The surface this minibinder covers on a sulfotransferase domain-containing protein from Campylobacter concisus consists of a largely hydrophobic strand, helices rich in leucine and aromatic residues, and the loops around them. All structures and binding outcomes here are computed, not measured.

Target sequence: IDNLKVIVVDRDPRDLFLLNETHWNGASYICDTTNVYEYINWYKTMREHRKIEEKNNNVVYIMIEELIYEYDKSLECLYKFLGLAKDEHINKRQYFNPDVSKNWTRLWEKYPEYKKEVEIIMEHLNEYCYK

Starting binder: HRRYSIESASLRFDPDDGGSLTVTITLRDDDGRRITIVIVIYGFPFDDDDDPIVFVLDLDDDVLVIVIGRRDGEFYAVVVLRDDDEVPLFEPLN

Each mutant is compared with its parent, the best design so far. Changed residues always belong to the binder.

The first mutant combines Arg34→Tyr and Phe44→Glu. Arg34 makes a backbone hydrogen bond with target Asn3, and Phe44, in a loop, grazes target Trp24. How does the mutant's binding compare with the parent's?

Prediction: Far worse, with no reliable placement on the target. A new charge near hydrophobic residues may be costly, but either change could be responsible.

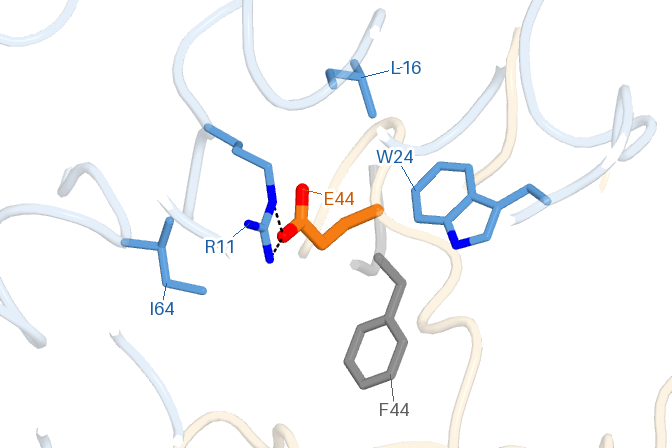
Phe44→Glu near target Arg11, Leu16, Trp24 and Ile64, with the old side chain gray, the new one orange and target residues blue. Throughout, dashed lines are the polar contacts of just the one model drawn; the text goes by what most predictions agree on, which may be fewer bonds.

Val40 pairs its backbone with target Ile7 and Val9, while Ile53, on another strand, rests against target Ile64. Does Val40→Leu with Ile53→Tyr gain or lose affinity?

Prediction: It loses affinity. Leu40 adds contact with target Val8, and Tyr53 hydrogen-bonds to target Arg11, so the contacts do not explain the loss.

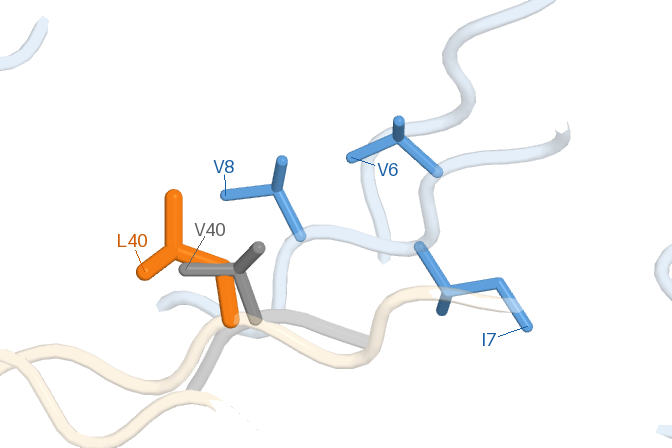
Val40→Leu beside target Val6, Ile7 and Val8.

Ile39 lies against target Ile7, and Phe44 skims target Trp24. Would Ile39→Leu with Phe44→Tyr make a better or a worse binder?

Prediction: A worse binder. Both keep their partners, but binder Arg34 and Ile35 lose target Asn3, suggesting that the strand's end loosens.

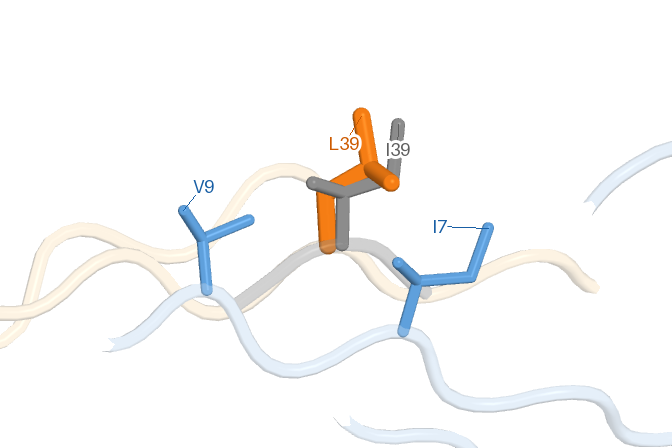
Ile39→Leu beside target Ile7 and Val9.

Consider Val40→Asn, Pro45→Phe, Asp50→Asn and Leu57→Glu. In that order, the old residues meet the target's strand, its Trp24, its Trp104, and its Tyr79 and Leu82. True or false: this mutant outperforms the parent?

Prediction: False; it does far worse and has no dependable bound position. A carboxylate at 57, facing hydrophobic helix residues, is one plausible cause.

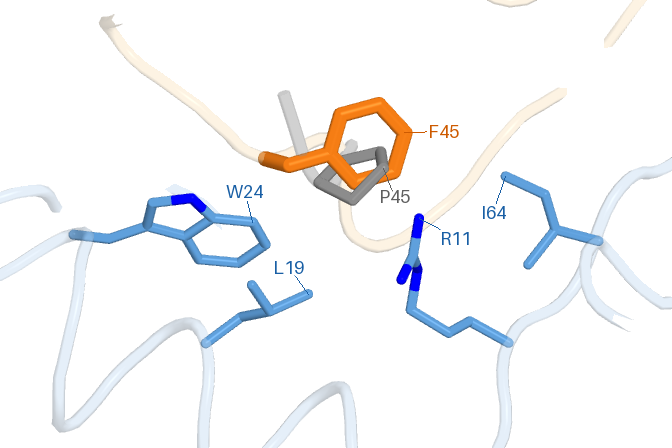
Pro45→Phe among target Arg11, Leu19, Trp24 and Ile64.

Tyr42 touches target Val8 and Arg50 and pairs with target Val9, whereas Val63 has no lasting partner. Which way do Tyr42→Leu and Val63→Asp shift affinity?

Prediction: Neither way, so the parent stays. Leu42 keeps those contacts and adds target Met46, and Asp63 reaches target Ile90. A ring seems dispensable at 42.

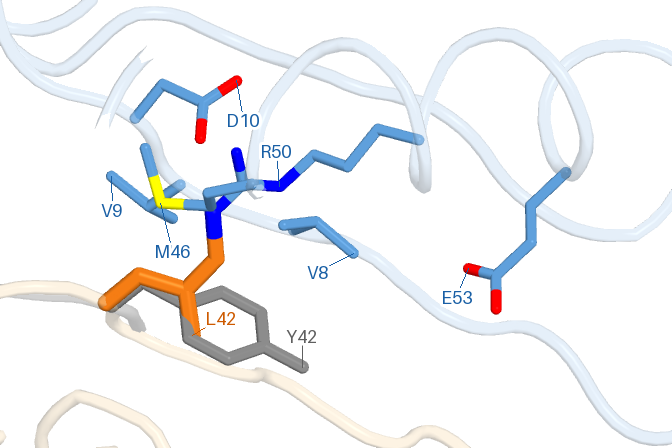
Tyr42→Leu with target Val8, Val9, Met46 and Arg50.

Phe44 brushes target Trp24, while strand residue Val56 touches target Lys92 and makes a backbone hydrogen bond to target Tyr79. Do Phe44→Ala and Val56→Pro push affinity up or down?

Prediction: Up, and this mutant becomes the parent. Ala44 has no stable partner, while Pro56 keeps valine's contacts and adds target Leu75. Proline may hold the backbone in a suitable shape, though removing the ring at 44 could also help.

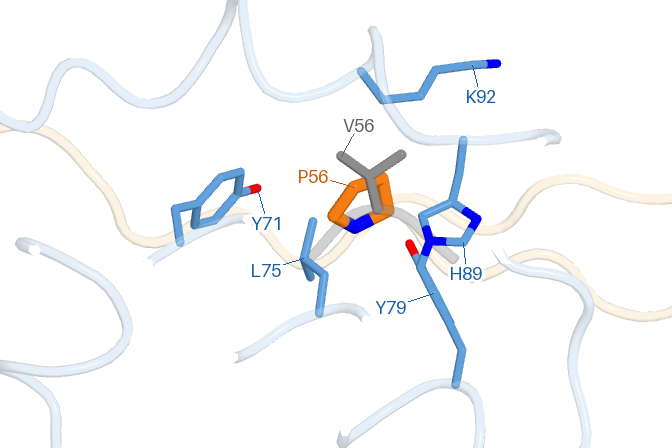
Val56→Pro with target Tyr71, Leu75, Tyr79 and Lys92.

Next come Val40→Arg, Asp50→Glu, Asp58→Pro and Leu93→Ile. Val40 pairs with the target strand, Asp50 meets target Ser101 and Trp104, Asp58 grazes the region around target Tyr79, and Leu93 touches target Tyr29. How does binding compare?

Prediction: It is better, and all four changes carry forward. Glu50 forms a salt bridge with target Arg11, Pro58 settles against target Tyr79, Asp87 and Ile90, and the other two keep their contacts. Glutamate's reach and proline's nonpolar ring may both contribute.

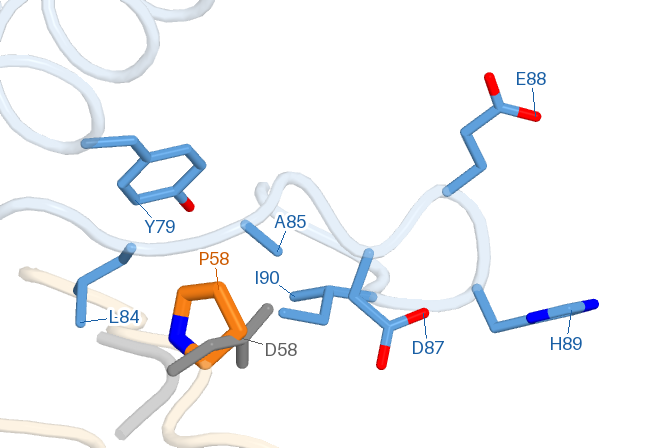
Asp58→Pro with target Tyr79, Leu84, Asp87 and Ile90.

Pro56 contacts target Leu75 and Tyr79, and Pro58 contacts target Tyr79, Asp87 and Ile90. Does Pro56→Gly with Pro58→Lys gain or lose affinity?

Prediction: It loses a great deal. Gly56 trades its partners for a backbone bond to target Tyr71, while Lys58 bonds to target Tyr79 but leaves target Asp87. Removing both rings probably costs rigidity as well as packing.

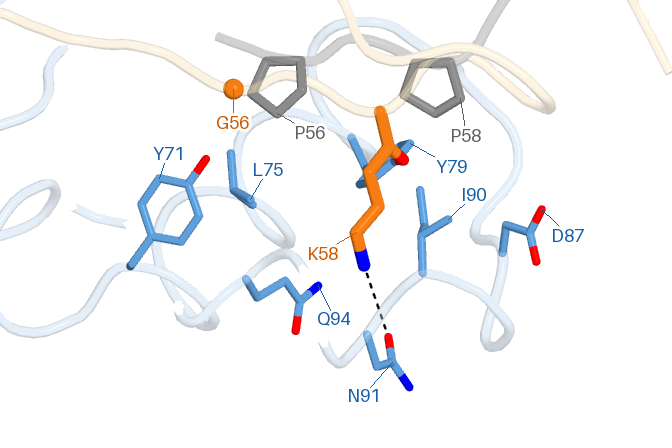
Pro56→Gly and Pro58→Lys with target Tyr71, Leu75, Tyr79 and Ile90.

Strand residue Ile41 sits against target Val9, and loop residue Asp47 against target Trp104. True or false: Ile41→Val with Asp47→Ser beats the parent?

Prediction: False; they roughly tie, and the parent stays. Both smaller residues keep their partners, which may explain the tolerance.

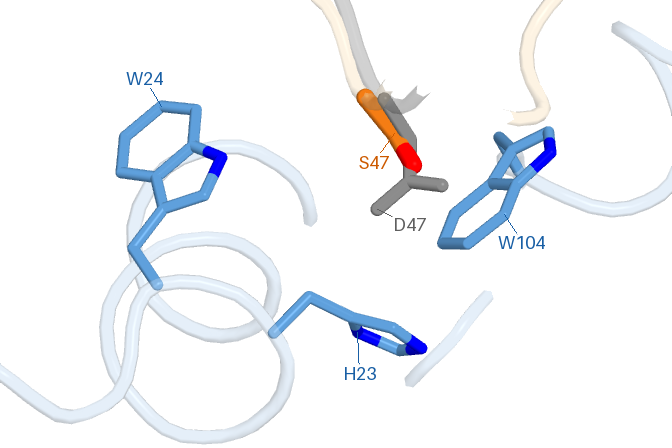
Asp47→Ser near target His23, Trp24 and Trp104.

Take Pro15→Ala, Val38→Pro, Ile39→Val and Glu50→Ser. Pro15 skims target Tyr29, Val38 pairs with target Lys5 and Ile7, Ile39 touches that same Ile7, and Glu50 bridges to target Arg11. Which way does affinity move?

Prediction: Sharply downward, and no credible complex emerges. Proline lacks the amide hydrogen that position 38 uses for strand pairing, a likely problem, and serine cannot form a salt bridge.

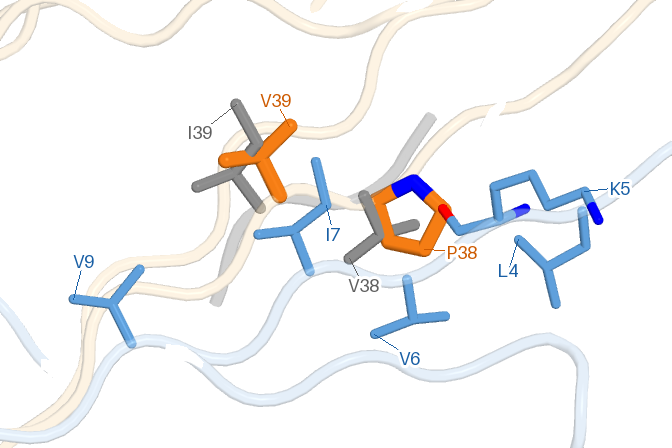
Val38→Pro and Ile39→Val, laid onto the parent's pose beside target Lys5, Val6 and Ile7.

Now try Gly19→Trp, Tyr42→Lys, Val54→Tyr and Leu57→Lys. Gly19 brushes target Tyr29; Tyr42 meets target Val8, Met46 and Arg50; Val54 meets target Tyr71, Tyr95 and Phe96; and Leu57 meets target Tyr79, Leu82 and Leu84. Does affinity go up or down?

Prediction: Far down, with the binder's placement uncertain. Lysines on hydrophobic patches are likely unfavorable, and the larger rings may crowd the interface.

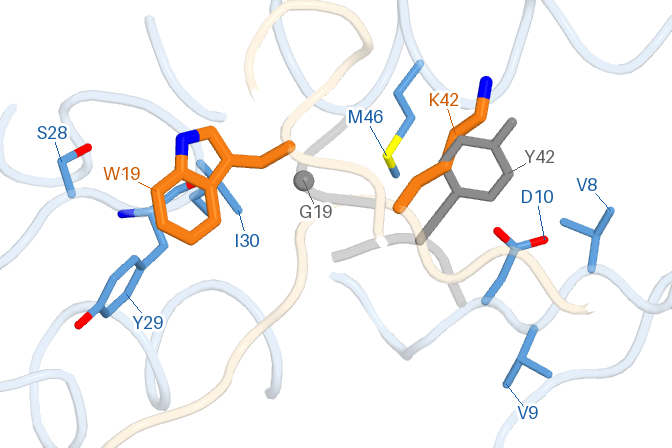
Tyr42→Lys and Gly19→Trp with target Val8, Tyr29 and Met46.

Phe13 touches target Tyr29, and Thr36 pairs with target Asn3 and Lys5. After Phe13→Ile and Thr36→Asp, how does binding compare?

Prediction: It is comparable, and neither change is kept. Asp36 preserves the backbone pairing. Ile13 leaves target Tyr29, but binder Phe75 now reaches it, perhaps compensating.

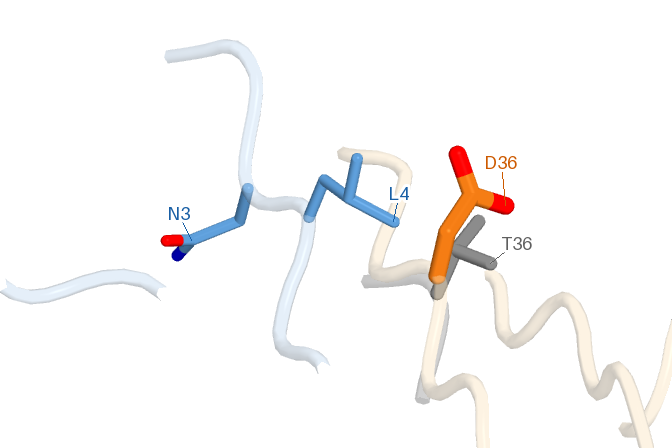
Thr36→Asp beside target Asn3 and Leu4.

Phe55 nestles against target Leu67 and Leu78, and Ile93 against target Tyr29. Does Phe55→Tyr with Ile93→Met gain or lose affinity?

Prediction: It loses heavily. Tyr55 drops target Leu78, Met93 swaps packing for a backbone bond to target Tyr29, and binder Glu50 loses its salt bridge. A hydroxyl may fit poorly among leucines, although that change is not tested alone.

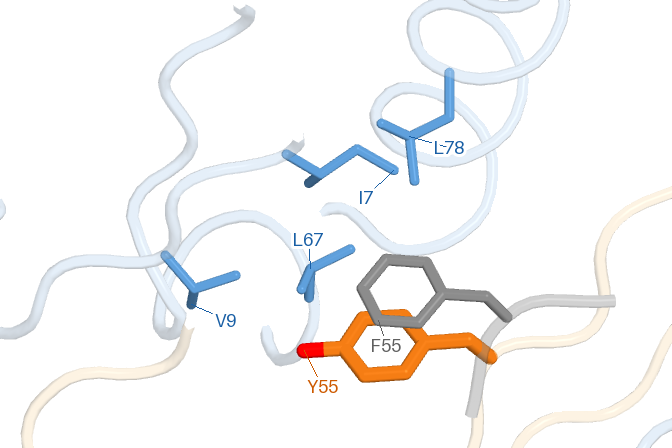
Phe55→Tyr among target Ile7, Val9, Leu67 and Leu78.

Loop residue Asp51 touches target Val100, while Val67 has no regular partner. Would Asp51→Pro with Val67→Ile make a better or a worse binder?

Prediction: A better binder, and the new parent. Pro51 lies against target Val100, Ser101 and Trp104, and binder Asp47 gains target His23 and a hydrogen bond to target Trp104. Proline may organize the loop. Ile67 still lacks a partner but could help indirectly.

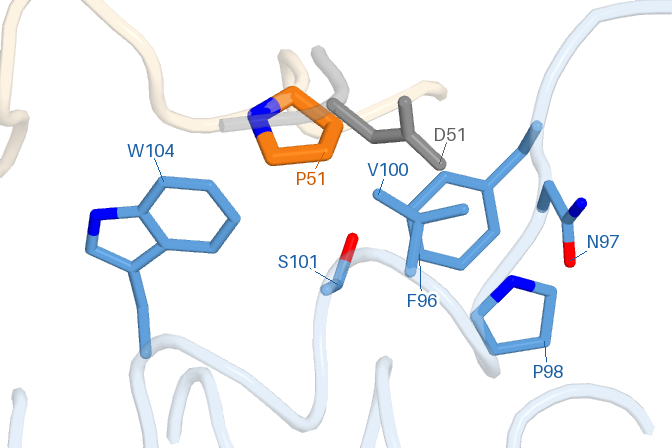
Asp51→Pro with target Val100, Ser101 and Trp104.

Consider Arg34→Tyr, Ala44→Phe, Pro45→Asp and Glu50→Arg. Arg34 and Ala44 graze target Asn3 and Trp24 respectively, while Pro45's backbone and Glu50's charge engage target Arg11. True or false: this mutant outperforms the parent?

Prediction: False; it falls far short. Asp45 takes over the salt bridge, but binder Asp47 loses its recent gains. Binder Arg50 may be repelled by target Arg11, disturbing the loop.

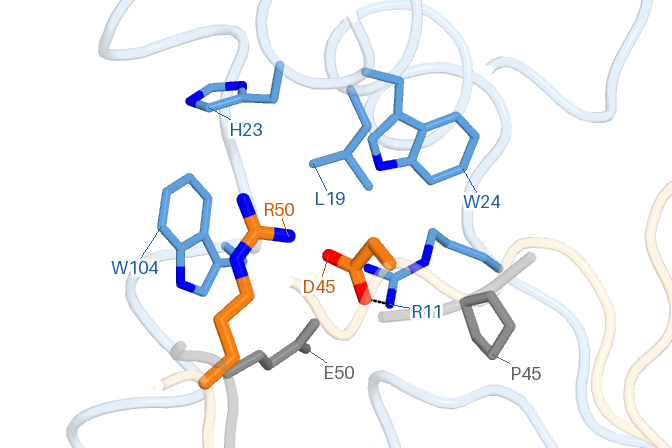
Pro45→Asp and Glu50→Arg near target Arg11, Trp24 and Trp104, with the parent laid onto the new pose.

Arg34 and Ile35 lie by target Asn3, Pro52 skims target Phe96, and Leu57 touches target Tyr79, Leu82 and Leu84. Which way do Arg34→Glu, Ile35→Lys, Pro52→Asp and Leu57→Phe shift affinity?

Prediction: Neither way, and the parent stays. Phe57 adds target Ile7 and Leu78, possibly offsetting losses such as binder Asp47's bond to target Trp104.

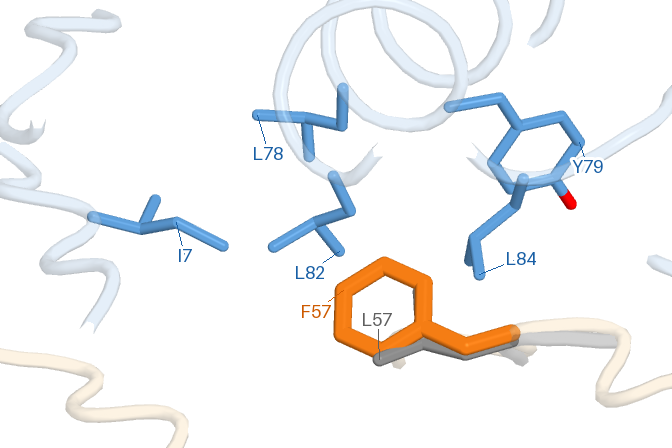
Leu57→Phe with target Ile7, Leu78, Tyr79, Leu82 and Leu84.

Ile37 brushes target Lys5 and Ile7, and Leu57 occupies the same hydrophobic patch as before. Do Ile37→Thr and Leu57→Ser push affinity up or down?

Prediction: Far down. Thr37 only skims target Lys5, and Ser57 target Leu84, while binder Val54 and Pro56 lose their backbone bonds to the target. Serine is probably too small and polar to anchor this strand.

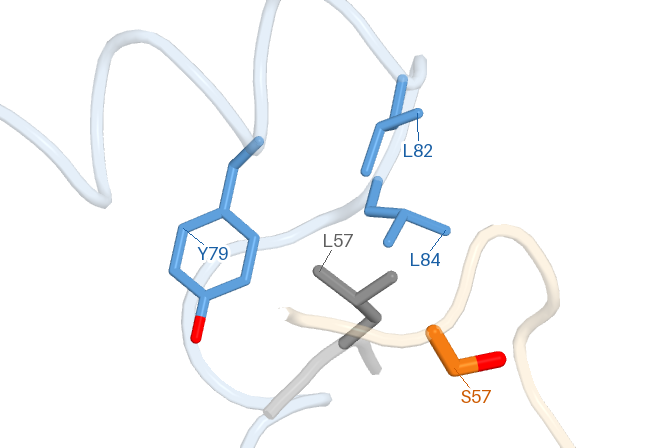
Leu57→Ser with target Tyr79, Leu82 and Leu84.

Tyr42 contacts target Val8, Met46 and Arg50, and Asp47 engages target His23 and Trp104. Following Tyr42→Lys and Asp47→Glu, how does binding compare?

Prediction: It is worse. Lys42 loses target Met46 and Arg50, and Glu47's hydrogen bond moves to target Trp24. Lysine is probably a poor fit for a partly hydrophobic site beside an arginine.

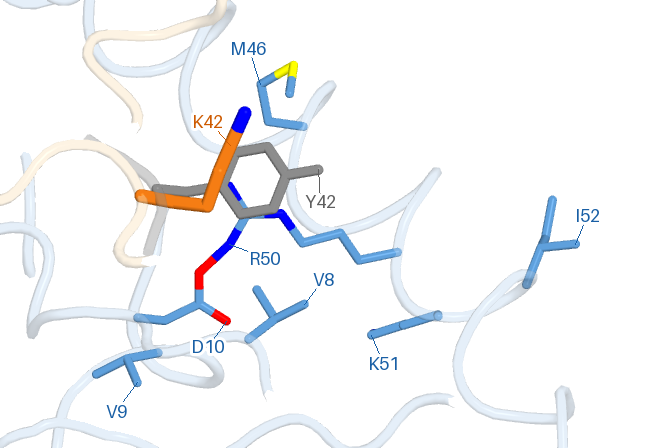
Tyr42→Lys with target Val8, Met46 and Arg50.

Take Val38→Gln, Phe46→Tyr, Asp47→Phe and Val54→Phe. The old residues hydrogen-bond, respectively, to the target's strand, its Trp24, its Trp104 and its Tyr71. Is this a better or a worse binder?

Prediction: A worse binder. Gln38 keeps the pairing, but the other bonds disappear. New packing by Phe47 around target Leu19 and Trp24 apparently does not repay the loss.

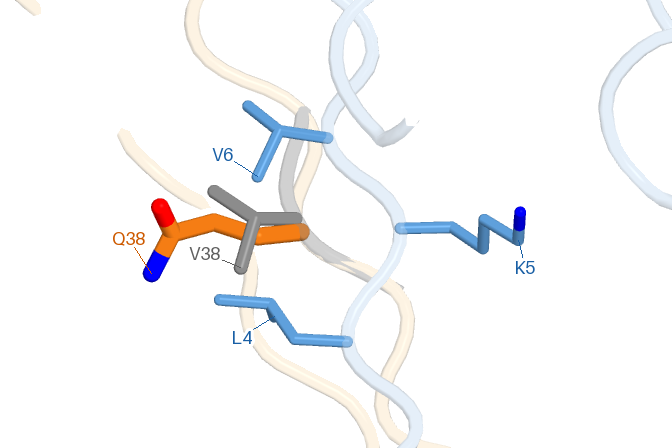
Val38→Gln beside target Leu4, Lys5 and Val6.

The best design, predicted to bind far better than the start, carries Val40→Arg, Phe44→Ala, Asp50→Glu, Asp51→Pro, Val56→Pro, Asp58→Pro, Val67→Ile and Leu93→Ile.

Final binder: HRRYSIESASLRFDPDDGGSLTVTITLRDDDGRRITIVIRIYGAPFDDDEPPIVFPLPLDDDVLVIIIGRRDGEFYAVVVLRDDDEVPLFEPIN

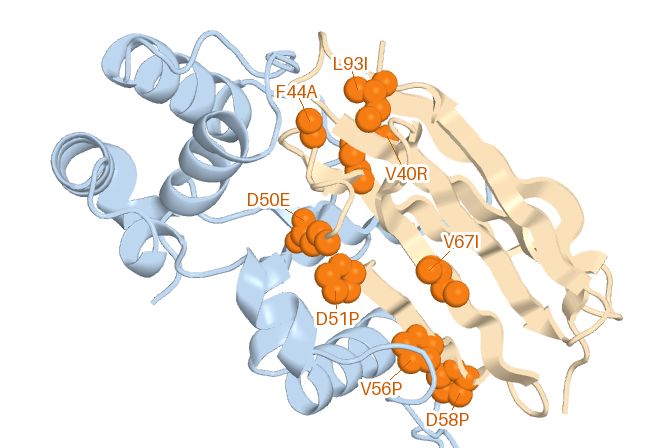
The final complex, with the target pale blue, the binder pale orange and side chains that differ from the start as orange spheres.

The predictions favor a binder whose positions 36, 38, 40 and 42 pair backbone to backbone with target residues 3 to 9, with tyrosine or leucine at 42. Against the target's leucine-rich helices they favor phenylalanine at 55 and leucine or phenylalanine at 57, flanked by prolines at 56 and 58. In the binder's loop they favor Glu50 facing target Arg11, Pro51 against target Trp104, and a small polar residue at 47.

Because the changes come in groups, each preference is an inference. With that caution, the predictions argue against proline at 38, lysine at 42, arginine at 50, a hydroxyl at 55, glycine at 56, and polar or charged side chains at 57.